# A minibinder for a Pseudomonas DUF4145 domain-containing protein

A methionine sat in the middle of the site on this target, a DUF4145 domain-containing protein from Pseudomonas, its greasy side chain flanked by two arginines. Target and binder were modelled together, so every structure and outcome here is a prediction, not a measurement.

Target: MKIDHWHSDYGDVDPELYPPRISRKAPDWLWNLPSDWWSLMREIYGALHANSRRLAVMGSRTVIDLYLTEAVGNGGSFKERLDRLVSSGQLAPDDRSTLNAALEAGNAAAHRGHTPNASDLSAVMDIVEHLLHKFVLKRRADSLQKNIPARNHK

Starting binder: DFFDLSGMSKGERFVLAMKALEKSGDEELIDRLMSKFAESDDDDYDSWMDAIDDFLSDVEKSS

Computed backbone of the complex, before any changes:
Amino acid sequence: MKIDHWHSDYGDVDPELYPPRISRKAPDWLWNLPSDWWSLMREIYGALHANSRRLAVMGSRTVIDLYLTEAVGNGGSFKERLDRLVSSGQLAPDDRSTLNAALEAGNAAAHRGHTPNASDLSAVMDIVEHLLHKFVLKRRADSLQKNIPARNHK
Amino acid sequence: DFFDLSGMSKGERFVLAMKALEKSGDEELIDRLMSKFAESDDDDYDSWMDAIDDFLSDVEKSS
């Protein structure tokens, strides 16, 4: 218990009357992303905090495009590249369905002037973070295999 | 002088657009970016990049 009320009996602003902005902690491994991917993810978290949900959806779509280019190349449509990601075992079919539904709902809301809901954004961010974390781990594993100590000589 | 978009990656261009919106705090700028994206083909990332570049050009003209 770290909150004290003894100096004031004035009405505290009830947090339930002012819904909190979307707050999502940036994972520590983000530093290992390519610098432009890292920068984009920082702006997405900032947009969520500022309750700019439309921008967060567009940013998430953009970072997924960057990931797809690296994972399966830039040939074909966004949907076709997601299908290749599933076929290669890099994205679970259930996650692909969730991502597609959440991004379409967010885009539809943005086009019609509706605000995307927090549950859809949370699902998108969970999948994005999962994909990017796997990317980071794969690059780290590849780097370990290439860094054989034979070049360290006297 | 204008943004040097030719030296920026796709991710860097979108970050610049998001920063312009954050700096302004202006809902009209958000609506302009959303309008540019509504005109793009969601299945074609190059259309999305054209929308980003058009938005950045519009912001630069306004400042």

The methionine was Met58, between Arg54 and Arg61. The 63-residue binder met this surface with three helices and a loop joining helices 2 and 3. Each candidate was built on and compared with the incumbent, the best design so far. Changed residues belong to the binder, and the partners they touch belong to the target.

## Helices 1 and 2 around Met58

The first candidate, Leu33Asp + Ala38Glu, altered two helix 2 residues that rested on target Met58 and His111, respectively. It ranked far lower and could not be placed reliably. Burying a carboxylate against methionine was a plausible cost, though neither change was tested alone.

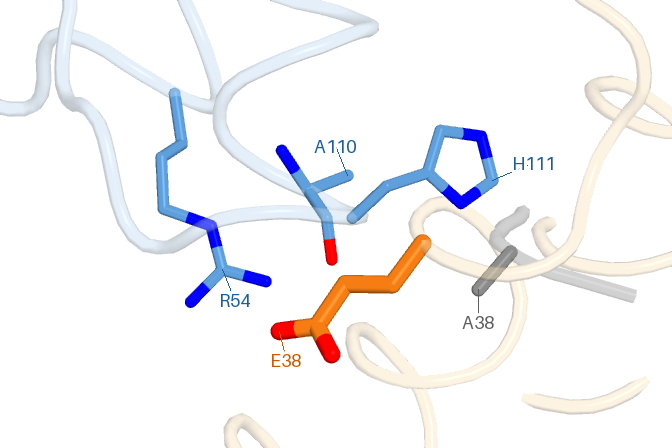
Ala38Glu near target Arg54, Ala110 and His111, with the old side chain gray, the new one orange and target residues blue. Throughout, dashed lines are the polar contacts of just the one model drawn; a bond that most other predictions lack is treated as absent in the text.

Val15Thr + Asp43Lys changed a helix 1 valine touching target Ser39, Leu40 and Glu43, and a loop aspartate whose backbone bonded to that of Phe78. The ranking held about level. Thr15 kept only Glu43, and Lys43 just grazed Ser77 and Phe78, suggesting that the lost contacts were dispensable or compensated.

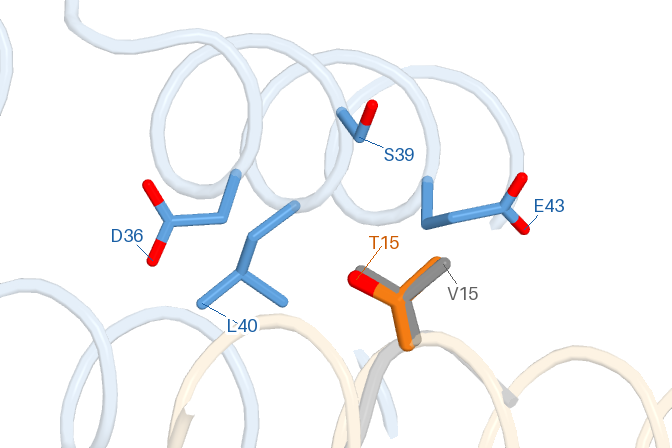
Val15Thr beside target Ser39, Leu40 and Glu43.

Ser9Tyr + Val15Thr repeated the threonine and replaced the loop serine that hydrogen-bonded to target Asp36. This candidate ranked lower, with an uncertain binding position. Since Thr15 had just been tolerated, suspicion fell on the tyrosine, probably too long to reproduce serine's bond.

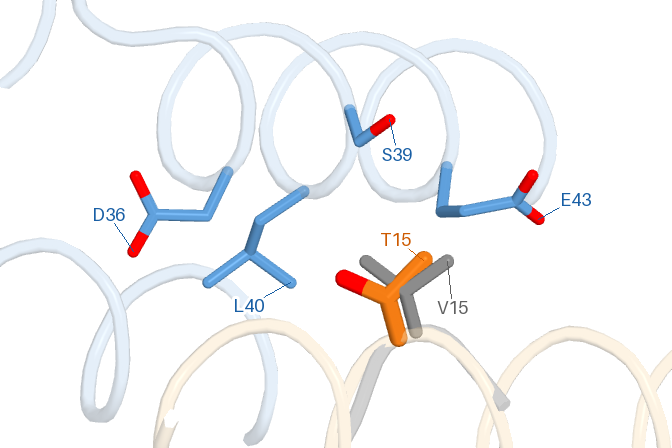
Val15Thr with target Asp36, Ser39, Leu40 and Glu43.

Gly11Phe + Leu33Ile + Asp43Ser combined a helix 1 glycine that skimmed target Asp36 and Leu66, the leucine on Met58, and the aspartate bonded to Phe78. The modelled interaction got weaker, and no dependable arrangement emerged. A ring may not have fitted where glycine sat, but the cause remained open.

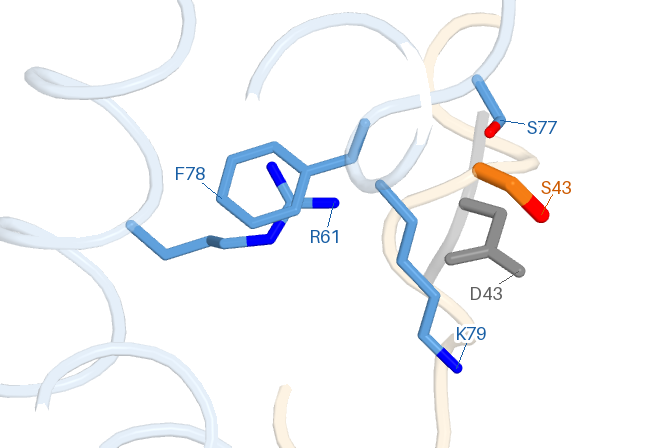
Asp43Ser, laid onto the earlier design's pose, near target Arg61, Ser77, Phe78 and Lys79.

In Lys19Ala + Glu27Leu + Ala38Asp, the old lysine lay against target Glu43, the glutamate formed a salt bridge with Arg54, and the alanine touched His111. The candidate ranked far lower, its placement unresolved. Removing two charges that complemented the target, while adding one at position 38, offered several possible causes.

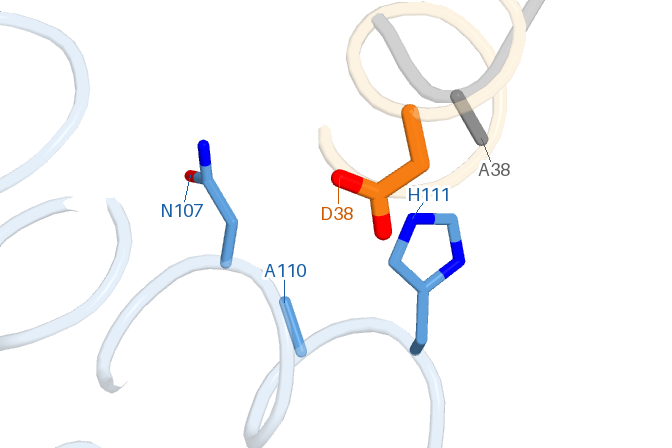
Ala38Asp near target Asn107, Ala110 and His111.

Val15Leu + Ala38Lys + Asp42Ser enlarged the residues facing target Leu40 and His111, and replaced a loop aspartate that brushed Arg61 and Phe78. It ranked lower and gave no trustworthy complex. Charges of both signs at position 38 had now accompanied losses, though always alongside other changes.

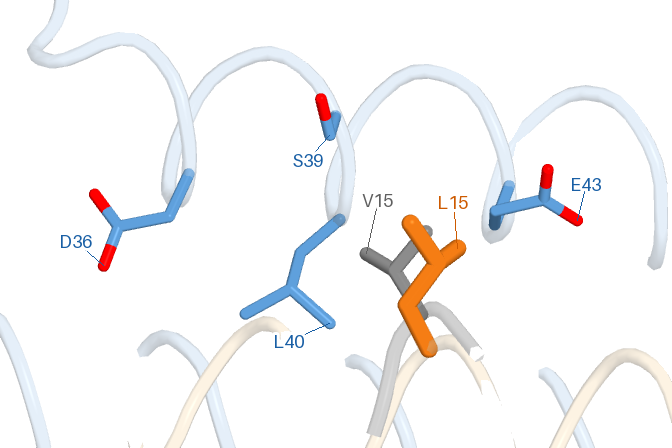
Val15Leu beside target Ser39, Leu40 and Glu43.

## Arg61 and the Asp36 edge

Ala38His + Trp48Asp replaced the alanine on target His111 and the helix 3 tryptophan lying against Arg61. The modelled interaction was about as strong as before. His38 touched Asn107, Asp48 formed a salt bridge with Arg61, and binder Asp43 lost its backbone bond to Phe78. Charge pairing may have substituted for ring packing, and position 38 evidently had room for more than alanine.

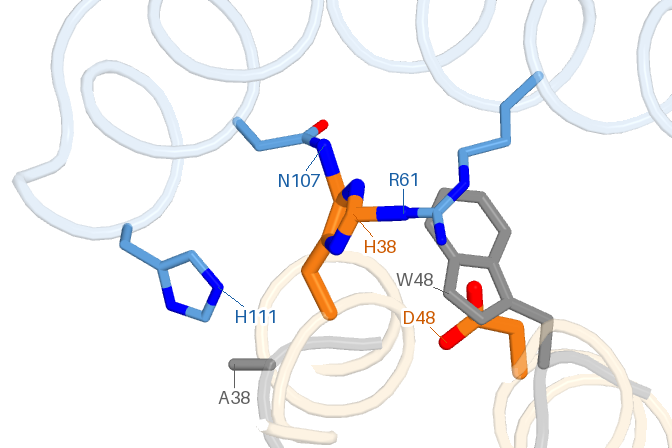
Ala38His + Trp48Asp, with the old binder laid onto the new pose, near target Arg61, Asn107 and His111.

Glu22Leu + Phe37Tyr + Trp48Thr changed a helix 1 glutamate close to the like charge of target Glu43, a helix 2 ring on Met58, and the tryptophan on Arg61. It ranked lower, without a credible docked position. Any relief of repulsion was perhaps outweighed by the added hydroxyl at 37, or by threonine offering Arg61 neither a ring nor a charge.

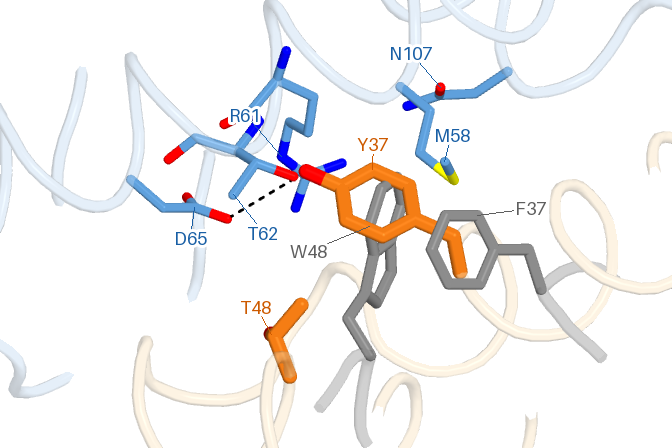
Phe37Tyr + Trp48Thr near target Met58, Arg61, Thr62 and Asn107.

Gly11Ala + Val15Thr + Lys61Ala changed the glycine near target Asp36 and Leu66, the valine on Ser39, Leu40 and Glu43, and a helix 3 lysine with no lasting target contact. The modelled interaction got stronger, and this became the incumbent. Ala11 settled against Asp36 and Trp37, while Thr15 touched only Glu43. Binder Met18 gained Ile44 and Trp48 gained Met58, although the Asp43 bond to Phe78 lapsed. A methyl at 11 could both fill a small gap and steady the helix, but its share was not isolated.

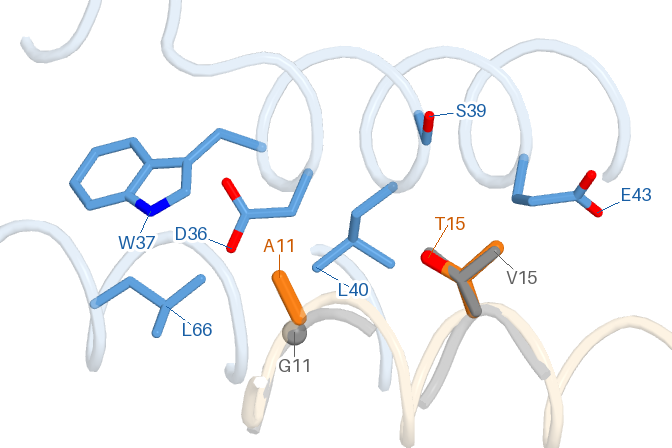
Gly11Ala + Val15Thr near target Asp36, Trp37, Leu40 and Glu43.

## The binder's loop and helix 3

Asp41Phe + Tyr45Phe replaced a loop aspartate that was salt-bridged to target Lys79 but close to the like-charged Glu104, and a helix 3 tyrosine on Thr62 and Asp65. The candidate ranked far higher and took over as incumbent. Phe41 lay against Leu103, Glu104 and Asn107, its backbone hydrogen-bonded to Arg61. Phe45 kept the tyrosine's partners and added Leu66, while binder Asp42 gained a bond to Ser77. The pair probably won by burying more nonpolar surface and removing a repulsion, at the price of a salt bridge.

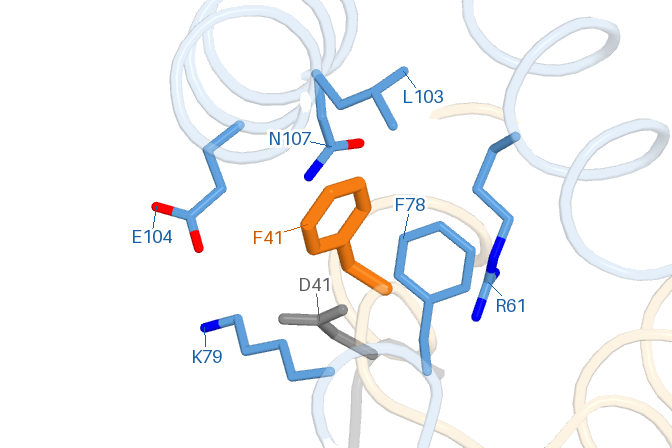
Asp41Phe among target Arg61, Lys79, Leu103, Glu104 and Asn107.

## The Leu55, Asn107 and Leu66 patches

Met18Leu + Ser35Gln changed a helix 1 methionine on target Glu43 and Leu55, and a helix 2 serine at the fringe of His111. The ranking hardly moved. Leu18 kept only Leu55, and Gln35 hydrogen-bonded to His111. A bond at the rim may have added little because water could serve equally well.

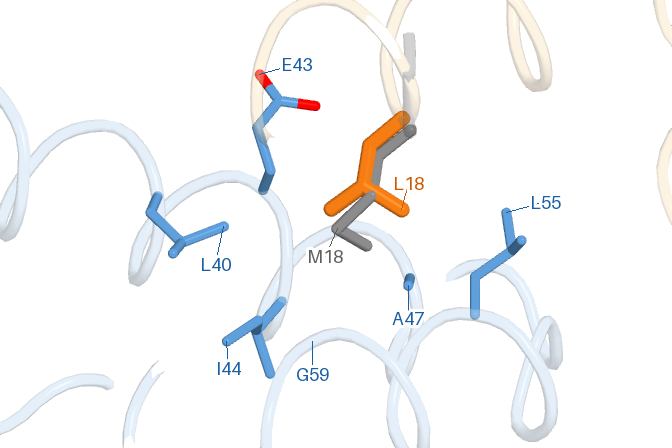
Met18Leu near target Glu43, Ile44 and Leu55.

Phe37Ile + Ala38Glu replaced a ring now spanning target Val57, Met58, Arg61 and Asn107, and an alanine that touched His111 and bonded to Asn107 through its backbone. The modelled interaction weakened. Ile37 reached only Met58 and Arg61, Glu38 touched Asn107 but not His111, and binder Asp42 lost bonds to Ser77 and Phe78. Isoleucine seemed too short to cover the patch.

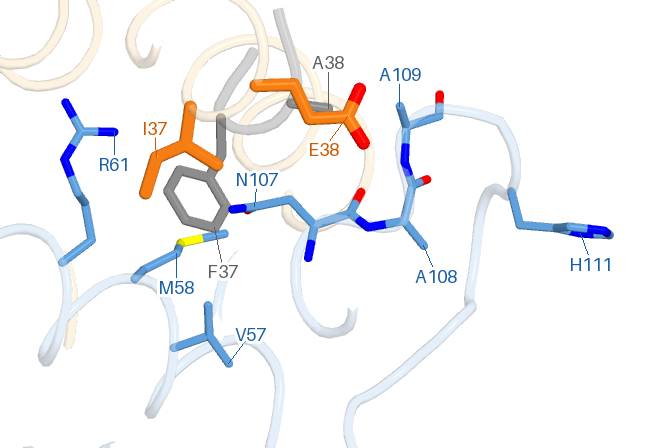
Phe37Ile + Ala38Glu near target Val57, Met58, Arg61, Asn107 and His111.

Lys10Val + Phe14Val + Phe37Trp altered a helix 1 lysine loosely touching target Leu66 and Asn74, a helix 1 ring set among Leu40, Met58, Gly59 and Thr62, and the ring at 37. This one ranked far lower. Val10 met Leu66, but Val14 retained only Leu40 and Thr62, and Trp37 traded Met58 for Leu103. Binder Phe41 also lost Arg61 and Asn107. Taking both rings off Met58 likely hollowed out the interface.

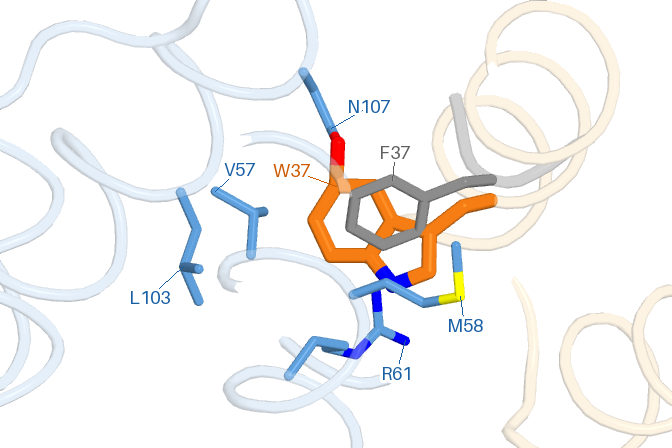
Phe37Trp near target Val57, Met58, Arg61, Leu103 and Asn107.

Lys19Met + Phe37Glu + Asp46Asn changed the lysine on target Glu43, the same ring at 37, and a helix 3 aspartate hydrogen-bonded to Asn74. It ranked below the incumbent. Met19 still touched Glu43, Asn46 had no stable partner, and Glu37 kept only Met58 and Arg61. Even beside an arginine, a carboxylate appeared a poor substitute for a broad ring.

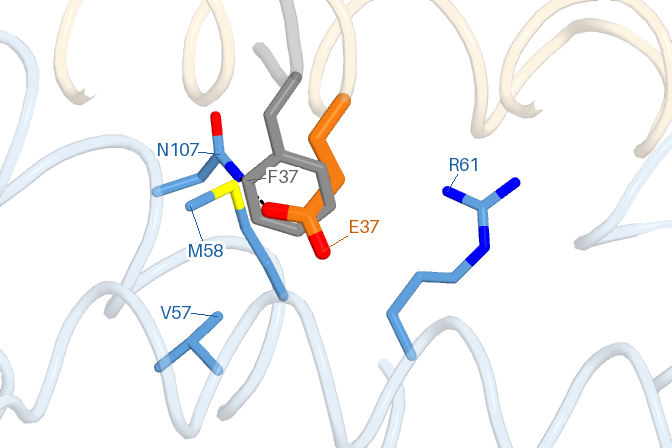
Phe37Glu near target Val57, Met58, Arg61 and Asn107.

Met18Leu + Asp43Lys revisited the methionine on target Glu43 and Leu55, and the aspartate whose backbone now bonded to Arg61 and Phe78. Predicted binding was essentially unchanged. Leu18 again kept Leu55, Lys43 held the Phe78 bond, and binder Asp42 exchanged bonds to Ser77 and Phe78 for a salt bridge with Lys79. Position 43 worked through its backbone, which may explain why reversing its charge was tolerated.

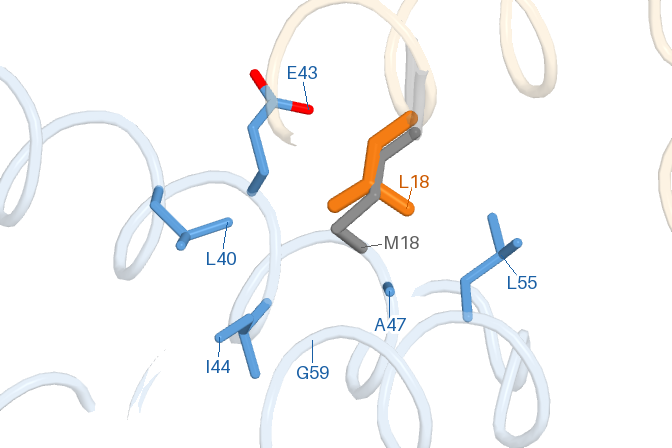
Met18Leu with target Leu40, Glu43, Ile44 and Leu55.

Glu12Ala + Ser35Thr + Phe45Tyr changed a helix 1 glutamate resting on target Asp36, the serine near His111, and the ring on Thr62, Asp65 and Leu66. The modelled interaction got much weaker. Ala12 scarcely reached Asp36, though Thr35 both touched and hydrogen-bonded to His111. Tyr45 kept Asp65 but left Thr62 and Leu66 for Asn74. Its hydroxyl may have drawn the ring off the nonpolar patch, consistent with the earlier gain that included Tyr45Phe.

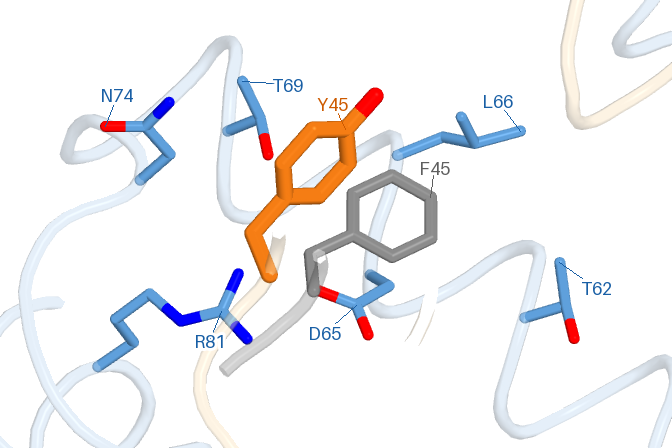
Phe45Tyr near target Thr62, Asp65, Leu66 and Asn74.

Met18Leu + Leu21Ala + Asp31Glu changed two helix 1 residues on target Leu55, the methionine also touching Glu43, and a helix 2 aspartate salt-bridged to Arg54. The candidate ranked higher and became the incumbent. Leu18 and Ala21 both touched Leu55, Glu31 only grazed Arg54, and binder Trp48 gained Arg61 as Thr15 lost Glu43. The contacts did not explain the gain. Met18Leu had appeared in two level candidates, which pointed to the other changes or the combination.

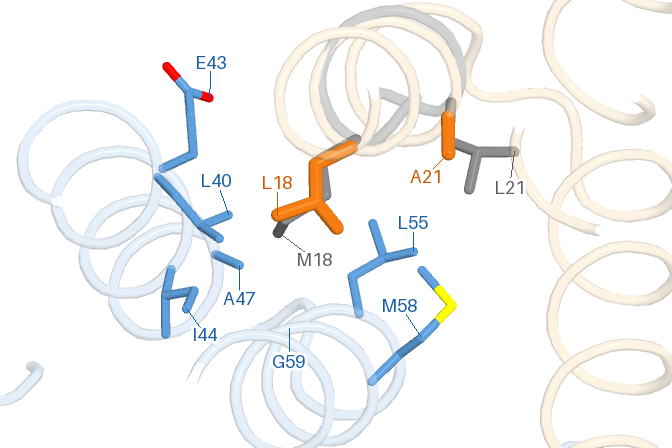
Met18Leu + Leu21Ala near target Glu43, Leu55 and Met58.

Glu31Tyr + Phe37Leu + Phe41Val replaced the glutamate near target Arg54, the ring spanning Val57 to Asn107, and the ring on Leu103, Glu104 and Asn107. It ranked lower. Tyr31 skimmed Ala110 and His111, Leu37 lost Val57, and Val41 shifted to Phe78 and Lys79. Binder Asp42 gave up its Ser77 and Phe78 bonds for a Lys79 salt bridge. The smaller side chains probably left surface uncovered that the rings had buried.

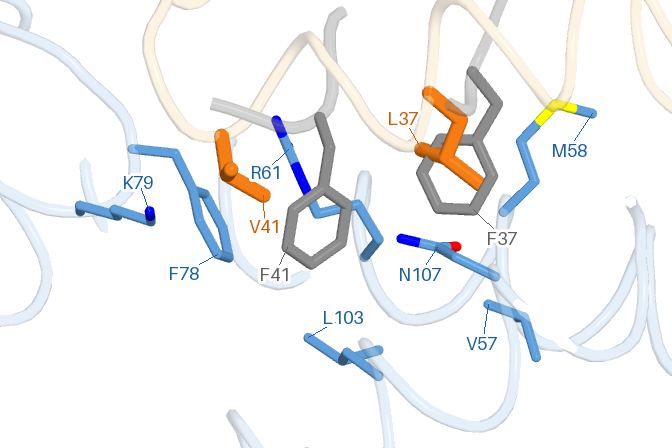
Phe37Leu + Phe41Val near target Val57, Met58, Phe78, Lys79 and Leu103.

## The whole interface

The best design carried Gly11Ala + Val15Thr + Met18Leu + Leu21Ala + Asp31Glu + Asp41Phe + Tyr45Phe + Lys61Ala. It ranked far higher than the start, with a confidently predicted interface.

Final binder: DFFDLSGMSKAERFTLALKAAEKSGDEELIERLMSKFAESFDDDFDSWMDAIDDFLSDVEASS

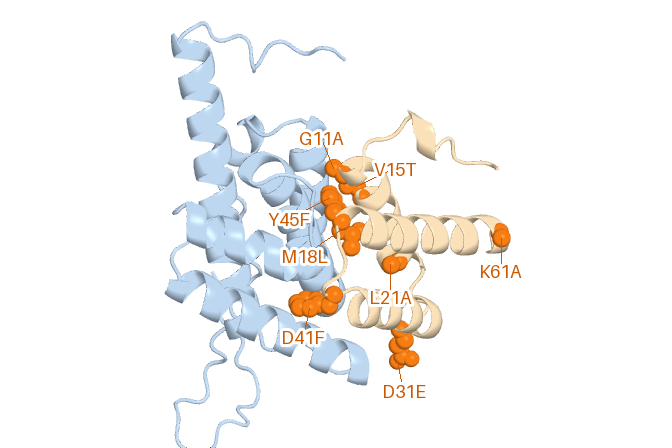
The final complex, with the target pale blue, the binder pale orange and side chains that differ from the start as orange spheres.

The predictions favored phenylalanine at binder positions 14 and 37, covering target Met58 with help from Leu33, Met34 and Trp48. They also favored it at 41, against Leu103, Glu104 and Asn107, and at 45, against Thr62, Asp65 and Leu66. Alanine suited position 11, and modest nonpolar residues at 18 and 21 sufficed for Leu55.

Around that core, the favored design kept binder Ser9 bonded to target Asp36, Lys19 against Glu43, Glu27 paired with Arg54, and Asp46 bonded to Asn74. The loop at 42 and 43 held target residues 77 to 79 largely through backbone bonds.

Because changes came in groups, the warnings remained inferences. The predictions disfavored every replacement tried for Phe37, shrinking the rings at 14 or 41, a hydroxyl on the ring at 45, bulk at 9 or 11, and charge at 33 or 38. Extra hydrogen bonds to His111 brought no evident benefit.